User: A phenylalanine on one strand of the target, the VRR-NUC domain protein from Gemmata sp. SH-PL17, is ringed by side chains from an 87-residue minibinder. How do the proteins fit together?

Target: MLTQAGVNPVLGLSEAKFQSKVTALATAEGWEWFHVYDSRLCPAGFPDLVVIRTGVLVVAELKVGRNKTTADQEKWLALFESIAGTRVFRWRPEHWFAIYAELTGKRN

Starting binder: MDDDDDDFLPFSEESNASMAQLFSPLFEAFHKLARSGDDLAPSFLRGLRSEKFAAFSPRQQRIFIKVLRIVAEENGVDFDRVLRALS

Advisor: All the structures and binding changes here are computational predictions, not observations. That phenylalanine is the target's F34, met by binder F11, M19, F23 and I63. The binder's helix 2 runs across target C42, P43, F46 and F80, while its helix 5 lies against target E32, I52 and L57.

User: Call the best design so far the incumbent, and judge each binder replacement against it. Would V71→F help or hurt the interaction?

Advisor: Hurt, the predictions say. V71, on helix 5, only grazes target I83, and with phenylalanine the binder has no dependable placement. The ring may be too large for the space.

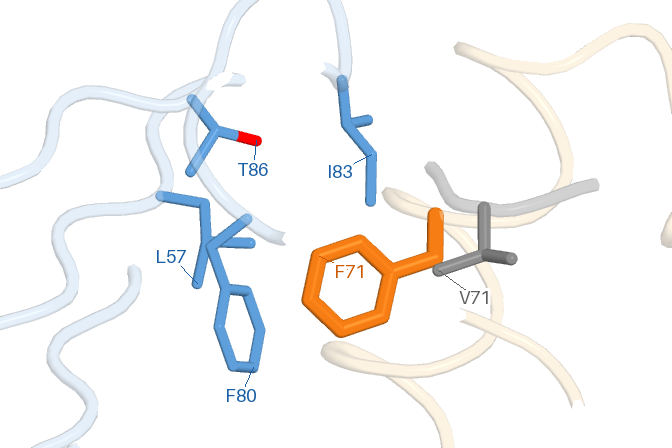
V71→F near target L57, F80 and I83, with the old side chain gray, the new one orange and target residues blue. Here and below, any dashes link polar atoms that lie close in one sampled model; a bond that most other predictions lack is treated as absent in the text.

User: Is binding lost with R59→A?

Advisor: Yes, predicted binding declines. R59, on helix 5, just brushes target E32 and W33, yet the alanine design finds no convincing fit. A positive charge near the acidic E32 may matter even without close contact.

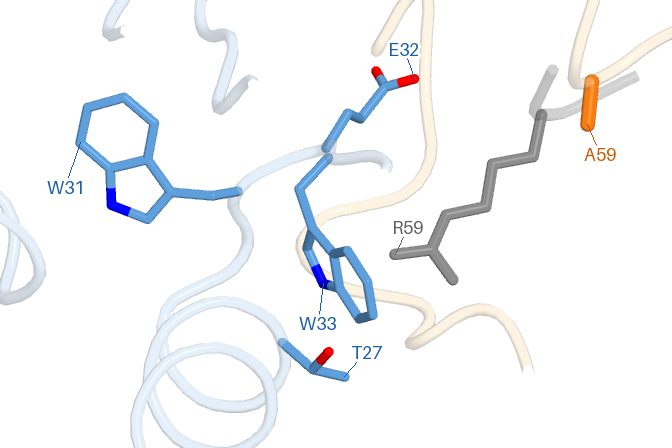
R59→A, overlaid on the earlier pose, near target E32 and W33.

User: Say whether I63→Q hurts or helps binding.

Advisor: It is predicted to hurt. I63, on helix 5, rests against target E32, W33 and F34, and glutamine leaves the complex uncertain. A polar amide is probably a poor substitute for hydrocarbon against this partly aromatic strand.

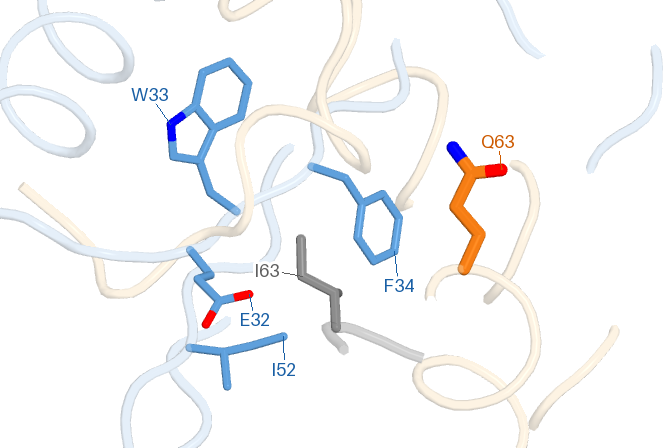
I63→Q, overlaid on the earlier pose, near target E32, W33 and F34.

User: Would A20→W tighten or loosen the grip on the target?

Advisor: Loosen it, as modelled. A20, on helix 2, tucks its methyl group against target C42 and F46. No reliable arrangement emerges with tryptophan, whose bulk probably holds the helix away from the target.

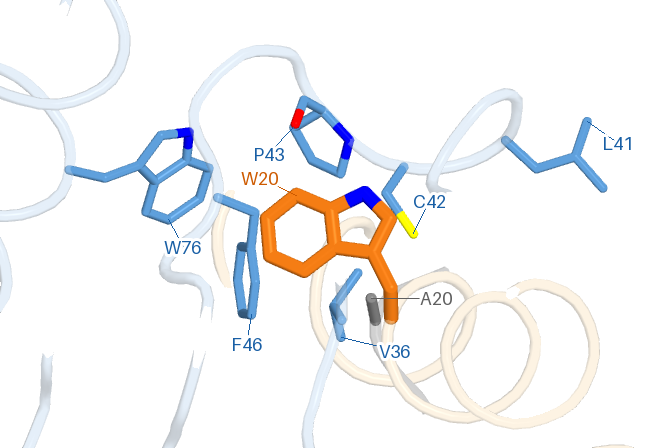
A20→W, overlaid on the earlier pose, near target C42, P43 and F46.

User: Would K66→M strengthen the binder's hold?

Advisor: Yes, it strengthens predicted binding. K66, on helix 5, forms a salt bridge with target E32 and leans on target I52. Methionine gives up the bridge, keeps I52 and adds target R53. Nonpolar packing seems worth more here than the charge pair, perhaps because binder R62 already pairs with E32. This design becomes the incumbent.

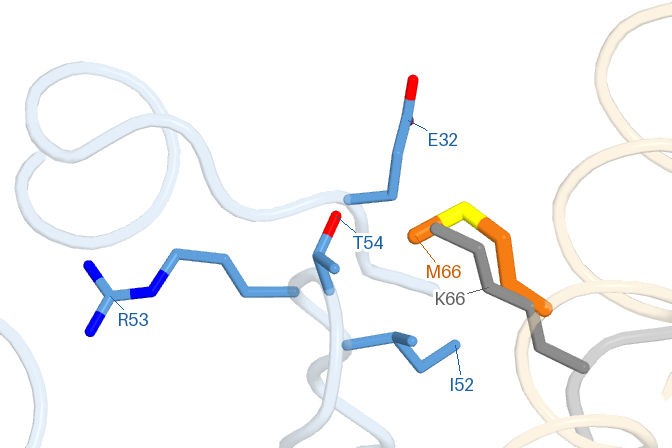
K66→M beside target E32, I52 and R53.

User: Would I70→V help or hurt the interaction?

Advisor: Help, by a large predicted margin. I70, on helix 5, lies against target G55, V56 and L57. Valine, a carbon smaller, keeps these and also meets target G85, although binder E13 parts from target Y37. The shorter branch may let the helix settle closer to the glycines, which have no side chains to hold it off. The incumbent now carries M66 and V70.

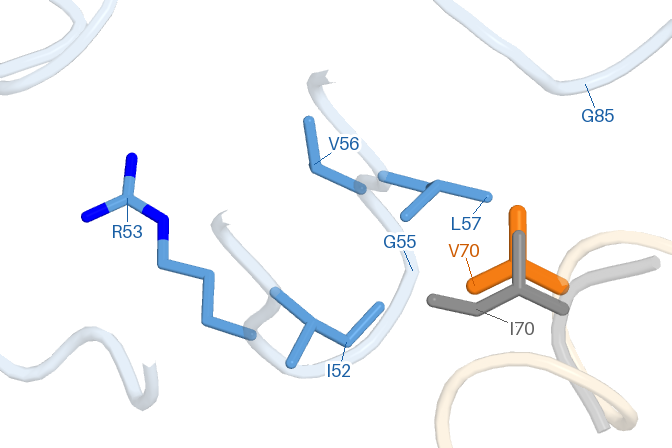
I70→V among target G55, V56, L57 and G85.

User: Is binding lost with H31→R?

Advisor: Yes, computed binding falls steeply. H31, on helix 2, touches target L79 and hydrogen-bonds to target S82, whereas the arginine design cannot be placed with confidence. Arginine can donate hydrogen bonds too, but its long, charged chain probably cannot reproduce the compact ring's geometry.

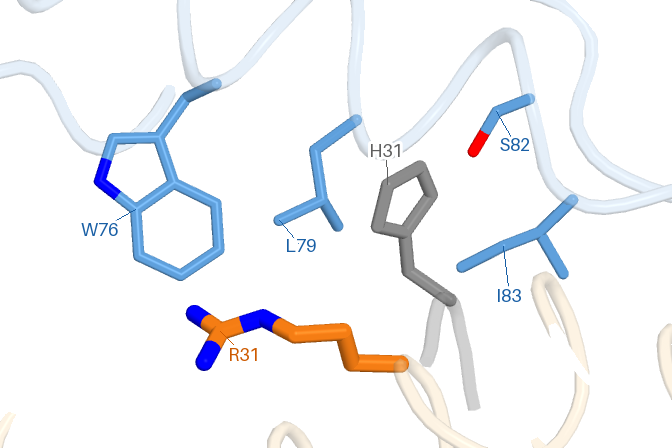
H31→R, overlaid on the earlier pose, near target L79 and S82.

User: Say whether A20→L hurts or helps.

Advisor: It hurts badly in the prediction. Alanine fits against target C42 and F46, while leucine yields no trustworthy complex. Leucine and tryptophan are both hydrophobic and both lose, which suggests that size is the limit here.

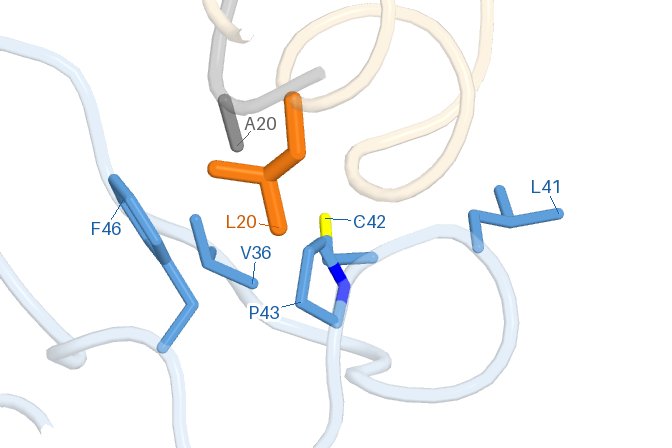
A20→L, overlaid on the earlier pose, near target C42 and F46.

User: Would A17→T tighten or loosen the grip?

Advisor: It is expected to loosen it greatly. A17, on helix 2, touches target L41. Threonine keeps that contact, reaches target C42 and hydrogen-bonds to the backbone of target D38, and binder V71 meets target I83. However, binder F11, N16 and V70 lose their packing against target F34, H35 and L57, respectively. The local gains seem to shift the binder at the wider interface's expense.

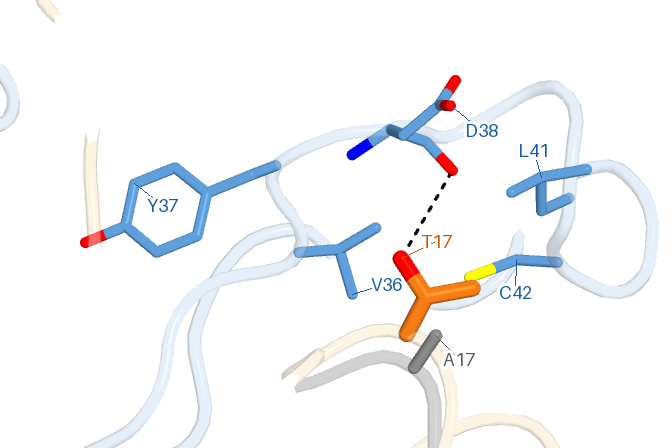
A17→T beside target D38, L41 and C42.

User: Would S24→A strengthen how the binder grips the target?

Advisor: Yes, modelled binding is stronger. Serine and alanine at this helix 2 position both sit against target P43, F46 and W76, so no new contact explains the gain. Alanine probably avoids burying a hydroxyl among largely nonpolar rings, and it also favors a helix. A24 joins M66 and V70 in the incumbent.

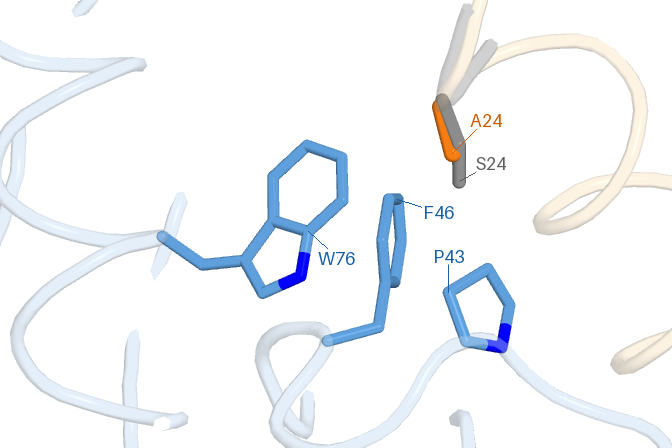
S24→A against target P43, F46 and W76.

User: Would V67→I help or hurt?

Advisor: Hurt, with a large predicted loss. On helix 5, both side chains contact target I52 and L57, but with isoleucine, binder P10 leaves target W33 and binder V70 leaves target L57. The extra carbon may act as a wedge in an already filled space.

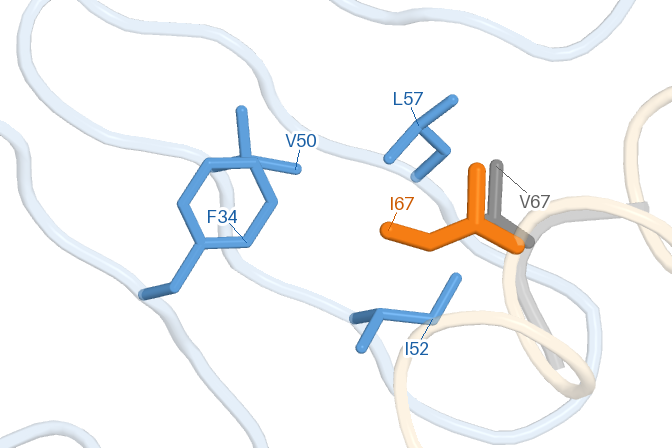
V67→I beside target I52 and L57.

User: Is binding lost with V71→G?

Advisor: Yes, predicted binding drops sharply. V71 only skims target L57, I83 and A84, yet glycine leaves the binder's position unresolved. Its flexibility may unsettle helix 5. With phenylalanine also losing, a medium-sized side chain seems to suit this spot.

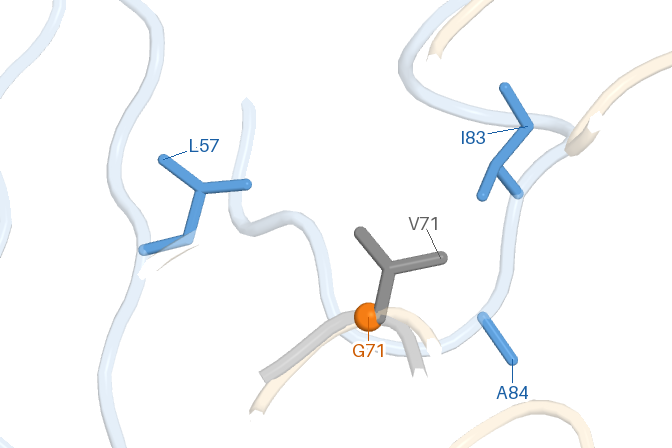
V71→G, overlaid on the earlier pose, near target L57, I83 and A84.

User: Say whether F30→M hurts or helps binding.

Advisor: Neither, as computed. F30, on helix 2, rests on target I83, which methionine hardly reaches. Meanwhile binder E28 gains contact with target L79, and binder V71 with target I83, perhaps making up the difference. The incumbent keeps F30.

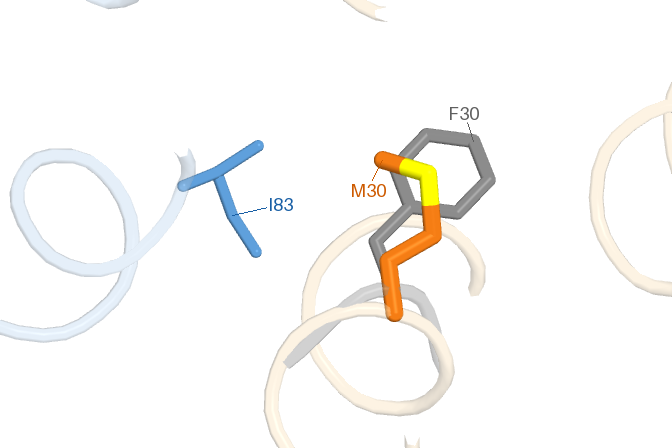
F30→M beside target I83.

User: Would E28→R tighten or loosen the grip?

Advisor: Neither, likely, as predicted binding is about the same. Both side chains lie against target W76 from helix 2. Since reversing the charge does so little, the contact probably depends on the hydrocarbon stem they share. E28 stays.

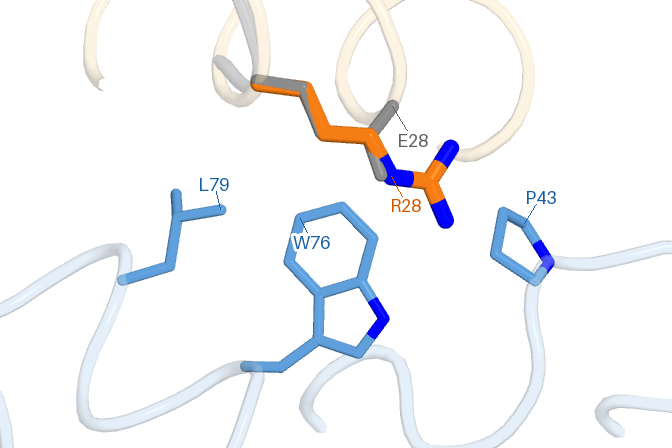
E28→R near target P43, W76 and L79.

User: Would R59→N strengthen the hold on the target?

Advisor: No, it greatly weakens the modelled grip. In the incumbent, R59 forms a salt bridge with target E32, and the shorter, neutral asparagine gives no credible bound arrangement. Together with the alanine design, this suggests a need for arginine's charge and reach.

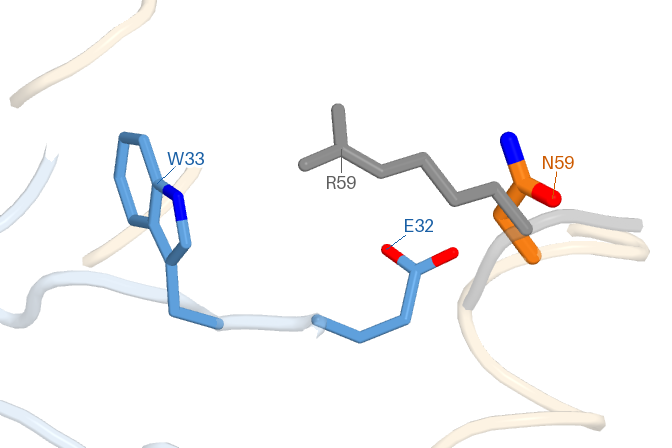
R59→N, overlaid on the earlier pose, near target E32 and W33.

User: Would M66→E help or hurt the interaction?

Advisor: Hurt, by prediction. Glutamate keeps methionine's contact with target I52 but loses target R53, and binder R62 loses its salt bridge to target E32. Another acid near E32 may disturb that pairing. Methionine outdoes both lysine and glutamate, so the position appears to prefer an uncharged, nonpolar chain.

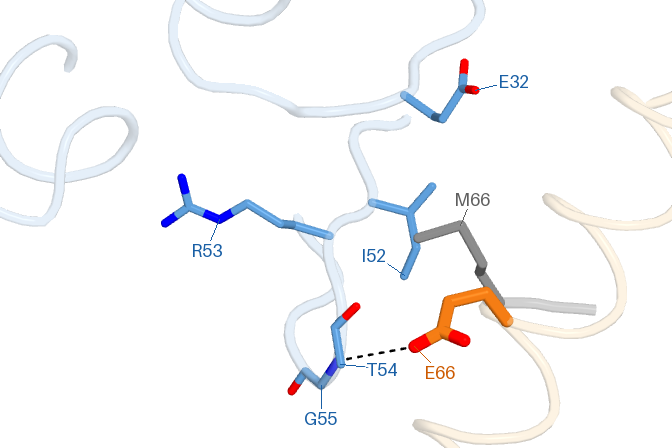
M66→E beside target E32, I52 and R53.

User: Is binding lost with H31→L?

Advisor: Yes, a large decline is predicted. Leucine still touches target L79 and S82 but cannot make histidine's hydrogen bond to S82. Binder E13 and V71 pick up target D38 and I83, respectively, while binder P10 and V70 lose target W33 and G85. As arginine also loses, a well-placed hydrogen bond is probably what counts, though the wider shifts may contribute.

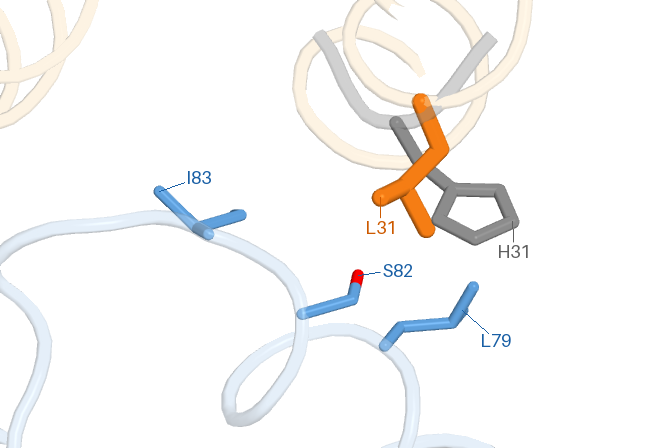
H31→L beside target L79, S82 and I83.

User: Say whether F30→Y hurts or helps.

Advisor: It hurts computed binding. Tyrosine retains only a glancing touch of target I83, where phenylalanine rests, while binder L9 gains target W33 and Y37. Methionine also draws back from I83 without penalty, so the contacts alone do not explain this. The added hydroxyl may be poorly accommodated.

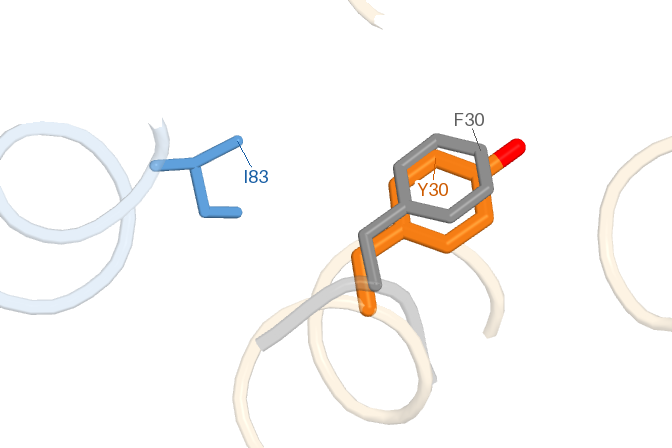
F30→Y beside target I83.

User: Which design comes out best overall?

Advisor: The one combining S24→A, K66→M and I70→V. It is predicted to bind far better than the start, and its interface is modelled with confidence.

Its sequence: MDDDDDDFLPFSEESNASMAQLFAPLFEAFHKLARSGDDLAPSFLRGLRSEKFAAFSPRQQRIFIMVLRVVAEENGVDFDRVLRALS

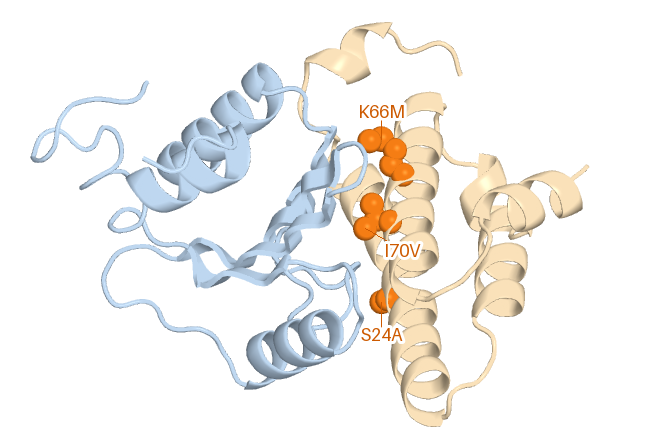
The whole final complex, with the target pale blue, the binder pale orange and the side chains changed by S24→A, K66→M and I70→V as orange spheres.

User: What does this target want from a binder?

Advisor: The predictions favor two closely seated helices with mostly nonpolar faces. On binder helix 2, they favor alanine at 17, 20 and 24, facing target L41, C42, P43, F46 and W76. Larger hydrophobic residues flank them: binder M19 and F23 cover target F34, and binder F27 covers target F80 and I83, though no replacement tests those three. Histidine is preferred at binder 31, where it hydrogen-bonds to target S82.

On binder helix 5, they favor hydrophobic side chains of closely matched size: I63 against target F34, M66 and V67 against target I52, V70 against target G55, L57 and G85, and valine at 71. Binder R59 and R62 supply positive charge for target E32.

The changes to avoid in the binder are extra bulk at 17, 20, 67 or 70, glutamine at 63, charge at 66, glycine or phenylalanine at 71, tyrosine at 30, and loss of R59 or H31. Arginine at 28 and methionine at 30 are tolerated. On this surface, a single carbon can shift predicted binding greatly, and a new contact may be no gain if it unseats others.